Mutating a minibinder against a nucleotide modification associated domain

The target is a nucleotide modification associated domain-containing protein from Pseudomonadota.

Target sequence: MPMNAMPRIYSYKLSRDFGFAPNPFHGVCTLATCKPQIREGAQVGDLVFGFGSKALNLEERMIFAMRVTEKLSFQQYWDDPRFSVKKVSFSSSKAAAFGDNIYHLDRGQWIQEDSHHSLEGGELNKANLDRDLGSENVLVSNDFVYWGAGAVPIPDHLRVLDGDDLYPNGRFFRSRHSEIFRSEVARWFANLPERGNLGRPTCW

Starting binder, our first template: MSRRDDDDYFTPEERRERRIQFQAAEFYDDVLEDARRNGRPPMTPEEIVREFLRRYASEDDRPFVARVLEQLRR

Folding the sequences together gives this model.
Amino acid sequence: MPMNAMPRIYSYKLSRDFGFAPNPFHGVCTLATCKPQIREGAQVGDLVFGFGSKALNLEERMIFAMRVTEKLSFQQYWDDPRFSVKKVSFSSSKAAAFGDNIYHLDRGQWIQEDSHHSLEGGELNKANLDRDLGSENVLVSNDFVYWGAGAVPIPDHLRVLDGDDLYPNGRFFRSRHSEIFRSEVARWFANLPERGNLGRPTCW
Amino acid sequence: MSRRDDDDYFTPEERRERRIQFQAAEFYDDVLEDARRNGRPPMTPEEIVREFLRRYASEDDRPFVARVLEQLRR
Repeated sequence: MPMNAMPRIYSYKLSRDFGFAPNPFHGVCTLATCKPQIREGAQVGDLVFGFGSKALNLEERMIFAMRVTEKLSFQQYWDDPRFSVKKVSFSSSKAAAFGDNIYHLDRGQWIQEDSHHSLEGGELNKANLDRDLGSENVLVSNDFVYWGAGAVPIPDHLRVLDGDDLYPNGRFFRSRHSEIFRSEVARWFANLPERGNLGRPTCW
Repeated sequence: MSRRDDDDYFTPEERRERRIQFQAAEFYDDVLEDARRNGRPPMTPEEIVREFLRRYASEDDRPFVARVLEQLRR
């Protein structure tokens, strides 16, 4: 097997689920904002799992899982016609209101589009800009399941697998797992019976 | 019967509430990370609400902001 054949597993809890990060709409799941450490470290082939939290009243439930199939810069994401539908519109749909395609360069300066990461009226939100620019990478997945508000229980065998637990302990993400753990999680993910957007965001 | 909310847009007030909810989650994460990085106790709940309102909202939002931040602390 190639060195990168064994995916890393990134797991974290969501404190909010608006369909923004992750954005599961239009047949492709993206992580374009938030979680700069995950967006920097995850490679094509890696798996990302997002779980409910006490704040969402969805403890120990799976909100989404995705295999990273592309990794783009913000500017590549902005310019790619496939992802124009991920740009923000406050006047068309709830999904469009939470578009995550919000960063692009204009003459060397980052533009932050009016969005849930800008201030009201599209004024620059420097704190969110600086956090999001902790990585300029967008994780793209065409191989995902998003349960959203219909978040499902985590299978018991993934809670105790090679001495490890897929459900993260605490607010920060986990990504350091044994090869046995990673292999079994990857097999479980590959065998999921459904793919795509199966539910609405929890916070809608 | 159609689920109209699934196909409709957010009202301006709903958008404002979601913006506050999302910003509060980011701000709270920033507060915790700053405290950890600098080895200091984090802001108190009252300080967090006060600073959030100053930066991102208005005094009229206080009851909602306080509730959102309380849920995030759970």

Every structure and binding effect we discuss is a computed prediction, with no experimental measurement behind it.

1. We begin with binder tyrosine 9 to methionine and arginine 18 to glutamate. The modelled interaction gets much weaker, and the mutant has no reliable placement. Tyr9, in the opening loop, only grazes the target, but Arg18, in helix 1, lies against target Phe18 and Phe98 and hydrogen-bonds to the backbone of Cys203 and Trp204. Reversing that charge is a plausible cause.

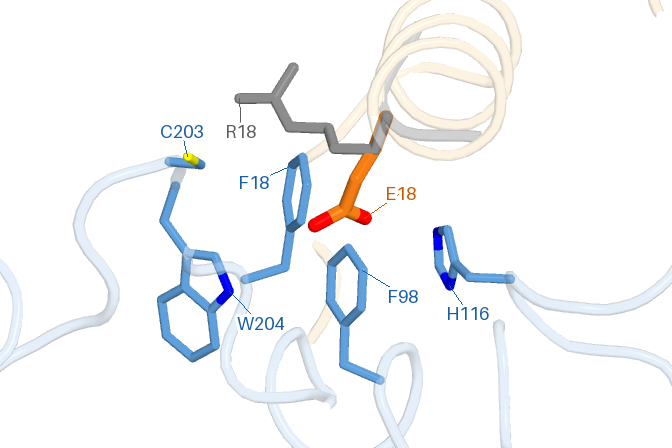
Arginine 18 to glutamate, laid onto the template's pose near target Phe18, Phe98 and Trp204, with the old side chain gray, the new orange and target residues blue. Dashes in these pictures mark polar contacts in a single prediction; the text goes by what most predictions agree on, which may be fewer bonds.

2. Next come aspartate 6 to tryptophan and phenylalanine 10 to isoleucine, both in the opening loop. The modelled interaction holds steady. Ile10 keeps target Ala97 and Phe98 but loses Lys94 and Trp204, while the binder's new Trp6 reaches Trp204 and Arg200. Gains and losses may cancel, so we keep the template.

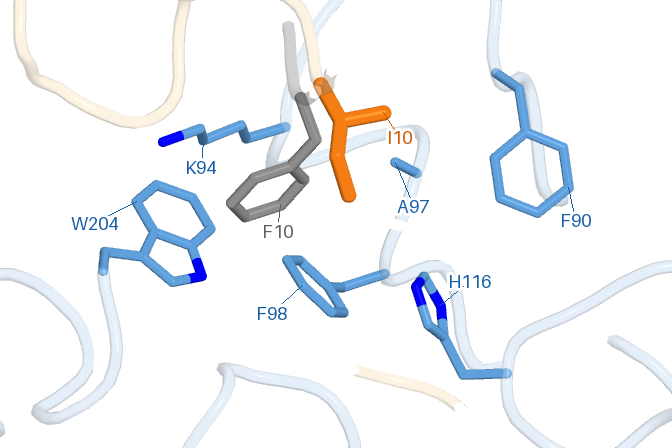
Phenylalanine 10 to isoleucine, near target Lys94, Ala97, Phe98 and Trp204.

3. With aspartate 30 to tryptophan and leucine 72 to methionine, the modelled interaction weakens sharply, leaving no dependable pose. Tryptophan cannot replace the salt bridge from Asp30, in helix 1, to target Arg131. Leu72, in helix 3, bonds to target Arg171 through its backbone, which methionine could also do, so suspicion falls more on position 30.

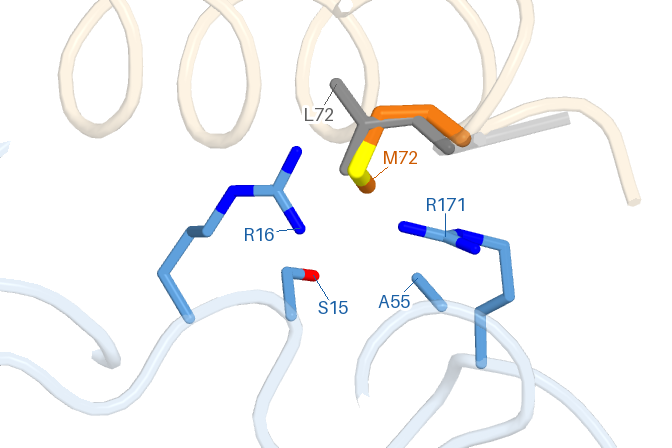
Leucine 72 to methionine, near target Arg16, Ala55 and Arg171.

4. Now take arginine 19 to leucine and glutamine 71 to leucine. The modelled interaction is far weaker, and the binder's position becomes uncertain. Arg19, in helix 1, forms a salt bridge with target Asp114 and hydrogen-bonds to the backbone of Ser115, Ser118 and Leu119. A leucine side chain can do neither. Gln71, in helix 3, hardly meets the target and seems the lesser loss.

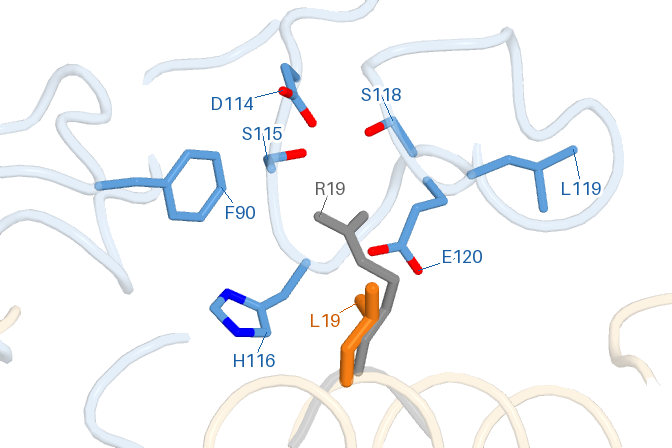
Arginine 19 to leucine, laid onto the template's pose near target Asp114, Ser115 and Ser118.

5. Arginine 19 to lysine and phenylalanine 22 to leucine, both in helix 1, make the modelled interaction stronger. Lys19 gives up the salt bridge to target Asp114 but keeps backbone bonds to Ser115 and Ser118. Leu22 retains target Phe18 and Phe20 while letting go of Arg16, Cys34 and His117. The lost contacts do not explain the gain, though leucine may fit more comfortably. This mutant becomes the template.

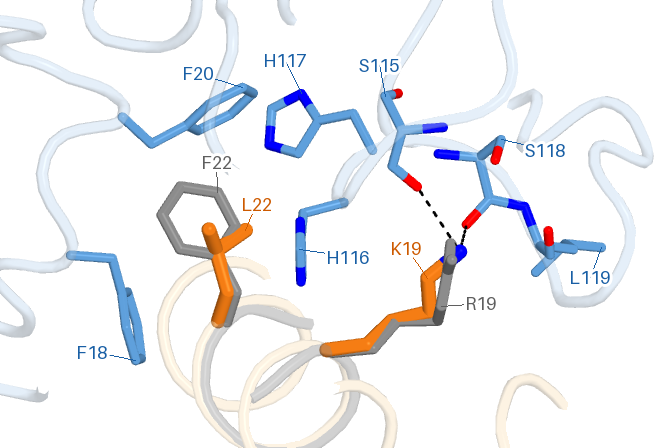
Arginine 19 to lysine and phenylalanine 22 to leucine, near target Phe18, Phe20, Ser115 and Ser118.

6. We then change tyrosine 9 to proline and lysine 19 back to arginine. The modelled interaction strengthens. Where tyrosine skimmed the surface, Pro9 rests against target Ser91 and Ser92, perhaps stiffening the binder's loop, and binder Asp6 gains a salt bridge to target Arg200. Arg19 recovers its bridge to target Asp114. Either mutation could be responsible, and we carry both forward.

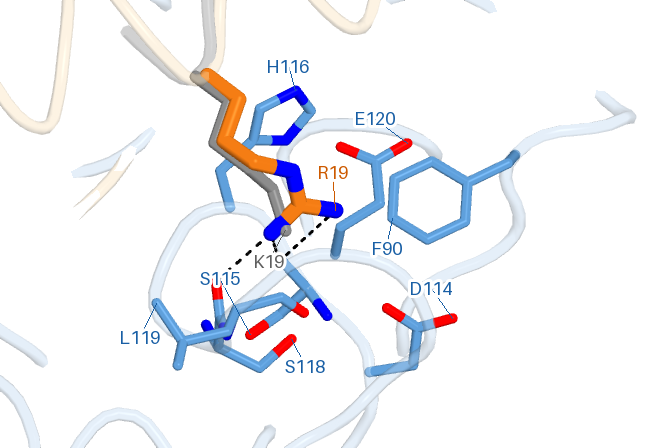
Lysine 19 to arginine, near target Asp114, Ser115, Ser118 and Glu120.

7. For arginine 18 to tyrosine with isoleucine 20 to valine, the modelled interaction gets weaker. Position 20, in helix 1, has no lasting target contact either way. Tyr18 still covers target Phe18 and Phe98 but drops the hydrogen bond to the Trp204 backbone. Arginine's positive charge may suit these aromatic rings better.

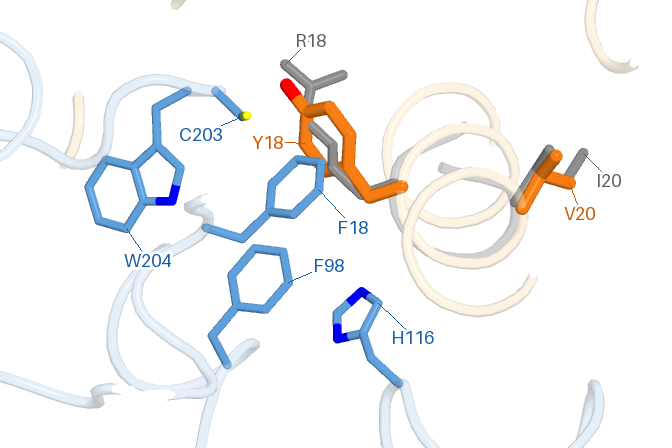
Arginine 18 to tyrosine and isoleucine 20 to valine, with target Phe18, Phe98 and Trp204.

8. Phenylalanine 10 to lysine, paired with arginine 74 to tyrosine, greatly weakens the modelled interaction, and no convincing pose remains. Arg74, at the binder's tail, only brushes target Lys54. Phe10, however, nestles among target Lys94, Ala97, Phe98 and Trp204, a largely hydrophobic patch where a positive charge is probably unwelcome.

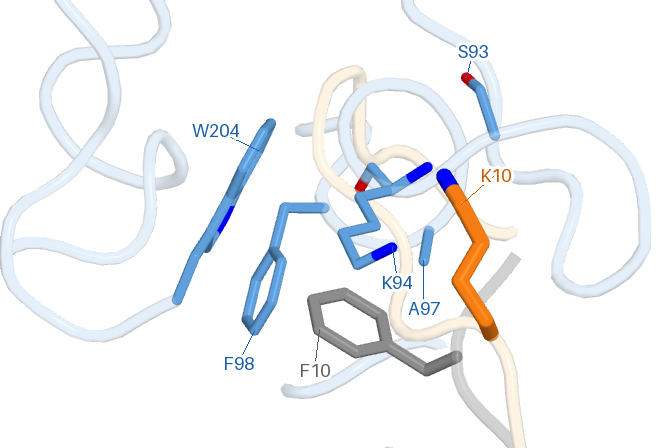
Phenylalanine 10 to lysine, laid onto the template's pose near target Lys94, Phe98 and Trp204.

9. Consider proline 9 to serine and alanine 25 to tyrosine. The modelled interaction becomes much weaker. Ser9 loses proline's close fit against target Ser91 and Ser92, and binder Asp6 loses its bridge to target Arg200. In helix 1, Tyr25 adds target Phe18 to alanine's contact with Arg16. A looser loop or crowding by tyrosine could be the cause.

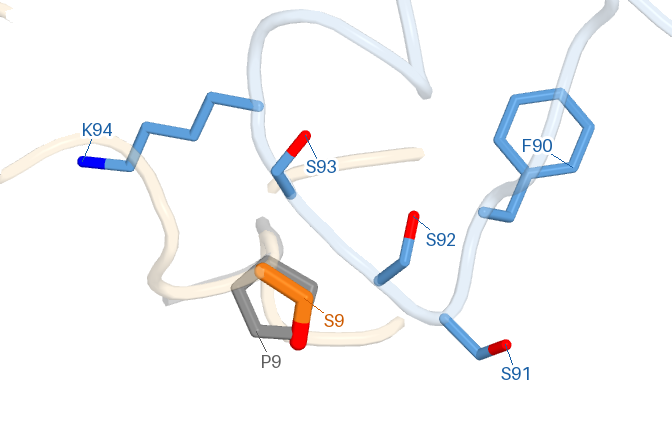
Proline 9 to serine, near target Ser91, Ser92 and Lys94.

10. Glutamine 21 to aspartate and leucine 22 to isoleucine leave the modelled interaction essentially unchanged. Asp21, in helix 1, stays against target Phe18 and adds a salt bridge to Arg16. Ile22 keeps target Phe18 and Phe20 but trades Phe98 for His116. The effects may offset each other, and neither mutation is adopted here.

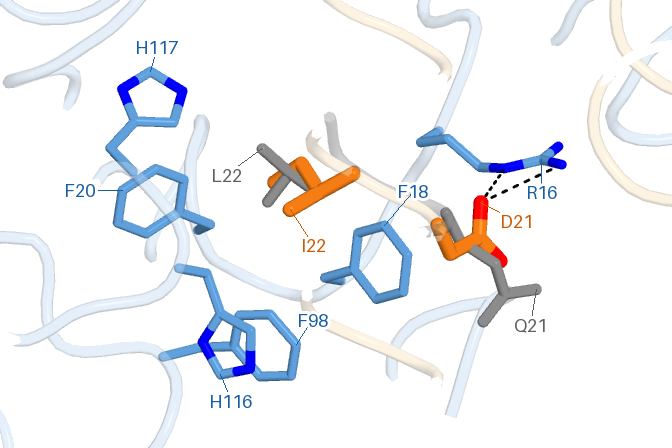
Glutamine 21 to aspartate and leucine 22 to isoleucine, near target Arg16, Phe18 and Phe20.

11. With leucine 22 to phenylalanine and arginine 55 to glutamine, the modelled interaction weakens. Position 55, in helix 2, makes no regular target contact before or after. Phe22 reaches target His116 and His117 but loses Phe98. Together with mutant 5, this suggests that leucine suits this aromatic cluster better than a bulkier ring.

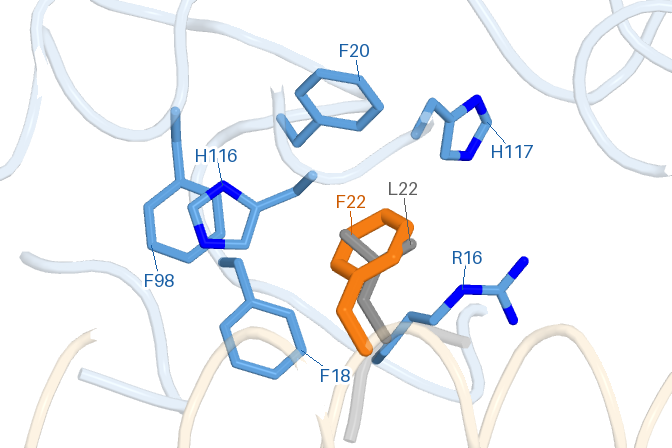
Leucine 22 to phenylalanine, near target Phe18, Phe20, Phe98 and His117.

12. Back in the opening loop, we try aspartate 8 to glutamate and proline 9 to alanine. The modelled interaction stays about level. Position 8 keeps its bond to target Lys94, made through the binder's backbone, and Ala9 holds target Ser91 while losing Ser92. Proline is apparently not essential, but it stays in the template.

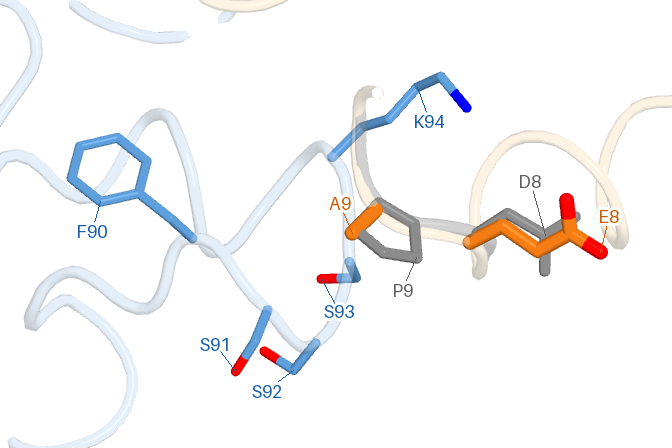
Aspartate 8 to glutamate and proline 9 to alanine, near target Ser91, Ser92 and Lys94.

13. Proline 9 to aspartate with arginine 55 to isoleucine gives a far weaker modelled interaction and no trustworthy placement. Arg55 has no persistent target contact, though replacing it could affect the binder's own fold. Aspartate swaps the nonpolar ring lying on target Ser91 and Ser92 for another charge in an already acidic binder loop, which may unsettle it.

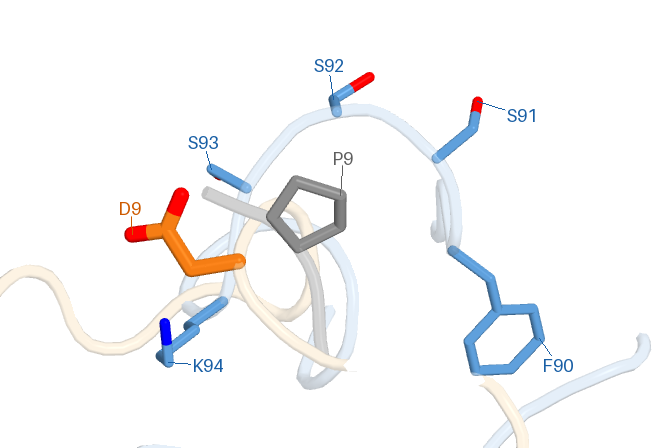
Proline 9 to aspartate, laid onto the template's pose near target Ser91 and Ser92.

14. Next are glutamate 26 to tryptophan and tyrosine 56 to alanine. The modelled interaction drops steeply, and the pose is no longer well defined. Glu26, in helix 1, bridges target Arg16 and Arg131 and hydrogen-bonds to His117. Tyr56, in helix 2, leans on target Leu119. One mutation removes a complementary charge and the other hydrophobic cover, so both may contribute.

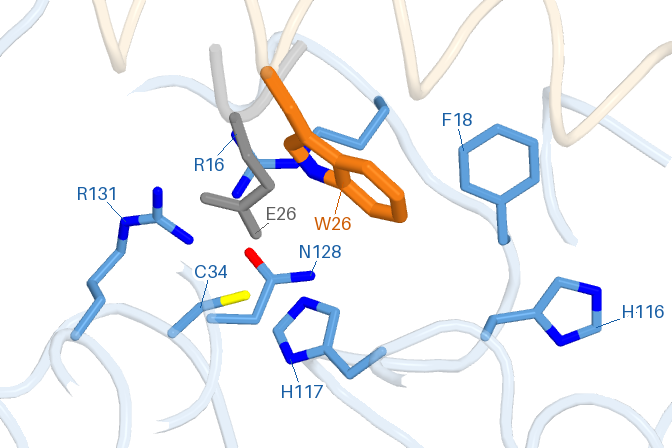
Glutamate 26 to tryptophan, laid onto the template's pose near target Arg16, His117 and Arg131.

15. When we combine aspartate 29 to leucine with arginine 74 to tyrosine, the modelled interaction gets much weaker, without a credible pose. Asp29, in helix 1, pairs with target Arg16 and Arg171, and leucine cannot supply those salt bridges. That is the likelier explanation, although Tyr74 also appears in mutant 8 and cannot be cleared.

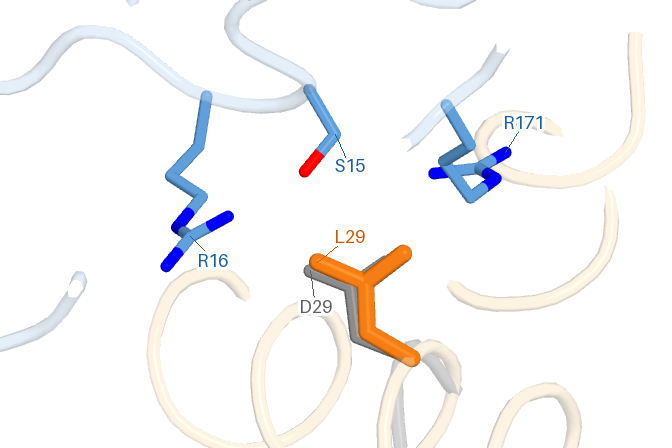
Aspartate 29 to leucine, laid onto the template's pose near target Arg16 and Arg171.

16. Now we pair glutamine 21 to aspartate with glutamine 23 to asparagine. The modelled interaction gets stronger. Asp21 again adds a salt bridge to target Arg16. The shorter Asn23, also in helix 1, keeps its hydrogen bond to target Asn128 and exchanges Asn125 for the backbone of His116. We cannot divide the credit, and both enter the template.

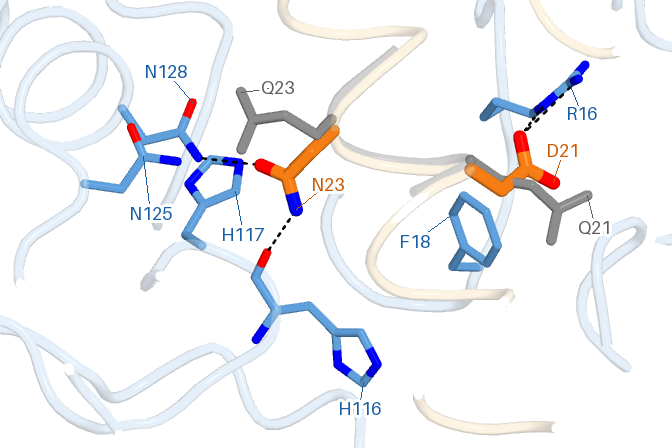
Glutamine 21 to aspartate and glutamine 23 to asparagine, near target Arg16, His116 and Asn128.

17. Aspartate 21 to methionine and leucine 32 to alanine weaken the modelled interaction. Met21 still touches target Phe18 but gives up the bridge to Arg16. Further along helix 1, Ala32 no longer reaches target Arg171 as leucine does. Either loss could matter.

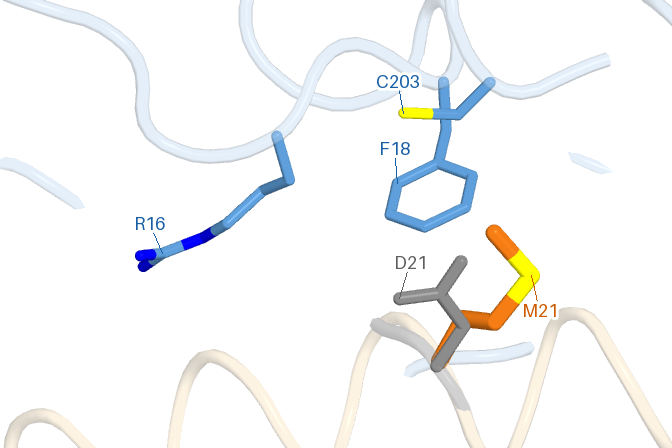
Aspartate 21 to methionine, near target Arg16 and Phe18.

18. For proline 9 to glutamate with arginine 18 to tyrosine, the modelled interaction comes out weaker. Glu9 keeps target Ser92 but loses Ser91, and the loop's bonds to target Lys94 and Arg200 rearrange. Tyr18 adds target Trp204 to Phe18 and Phe98, yet as in mutant 7, an aromatic ring here accompanies a decline. The template stands.

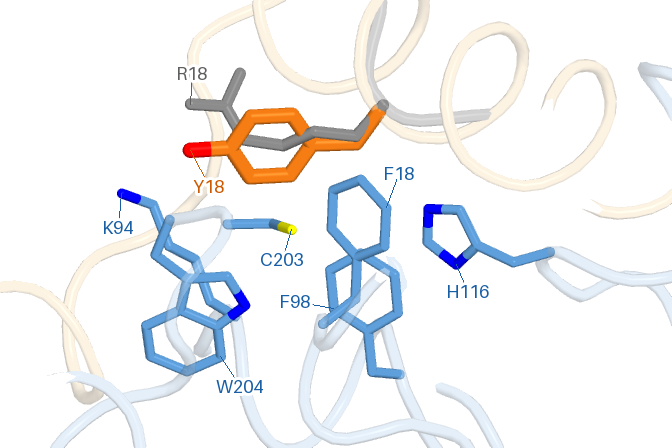
Arginine 18 to tyrosine, near target Phe18, Phe98 and Trp204.

The best design overall is mutant 16, which differs from the start by Pro9, Asp21, Leu22 and Asn23. Its modelled interaction is far stronger than the starting binder's, and its interface is confidently predicted.

Final sequence: MSRRDDDDPFTPEERRERRIDLNAAEFYDDVLEDARRNGRPPMTPEEIVREFLRRYASEDDRPFVARVLEQLRR

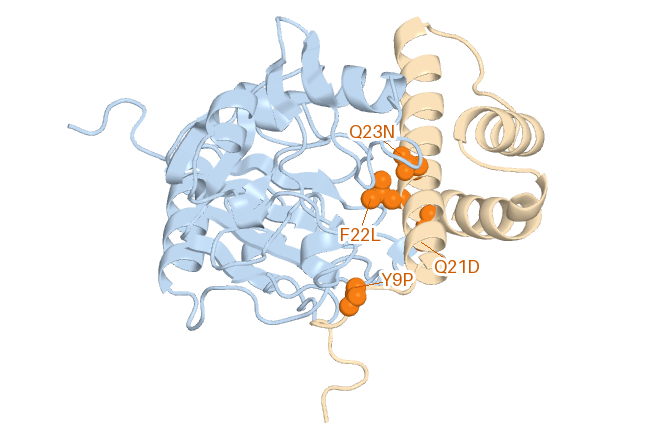
The whole final complex, with the target pale blue, the binder pale orange and side chains that differ from the start as orange spheres.

So what does this target want? Bearing in mind that mutations come in pairs, the predictions favor an interface carried by helix 1 and the opening loop. Against the target's aromatic patch of Phe18, Phe20, Phe98 and Trp204, they favor a hydrophobic residue at binder position 10, arginine at 18 and a medium-sized aliphatic side chain at 22. Position 19 suits a positive hydrogen-bond donor facing target Asp114 and the backbone beyond it, and position 23 a short amide near target Asn128.

They also favor acids at binder positions 21, 26, 29 and 30, near the target's arginines, proline or alanine at 9, and keeping Leu32 and Tyr56. They argue against replacing those acids or Arg19 with hydrophobic residues, putting a charge at 10, placing serine or an acid at 9, and adding aromatic bulk at 18, 22 or 25.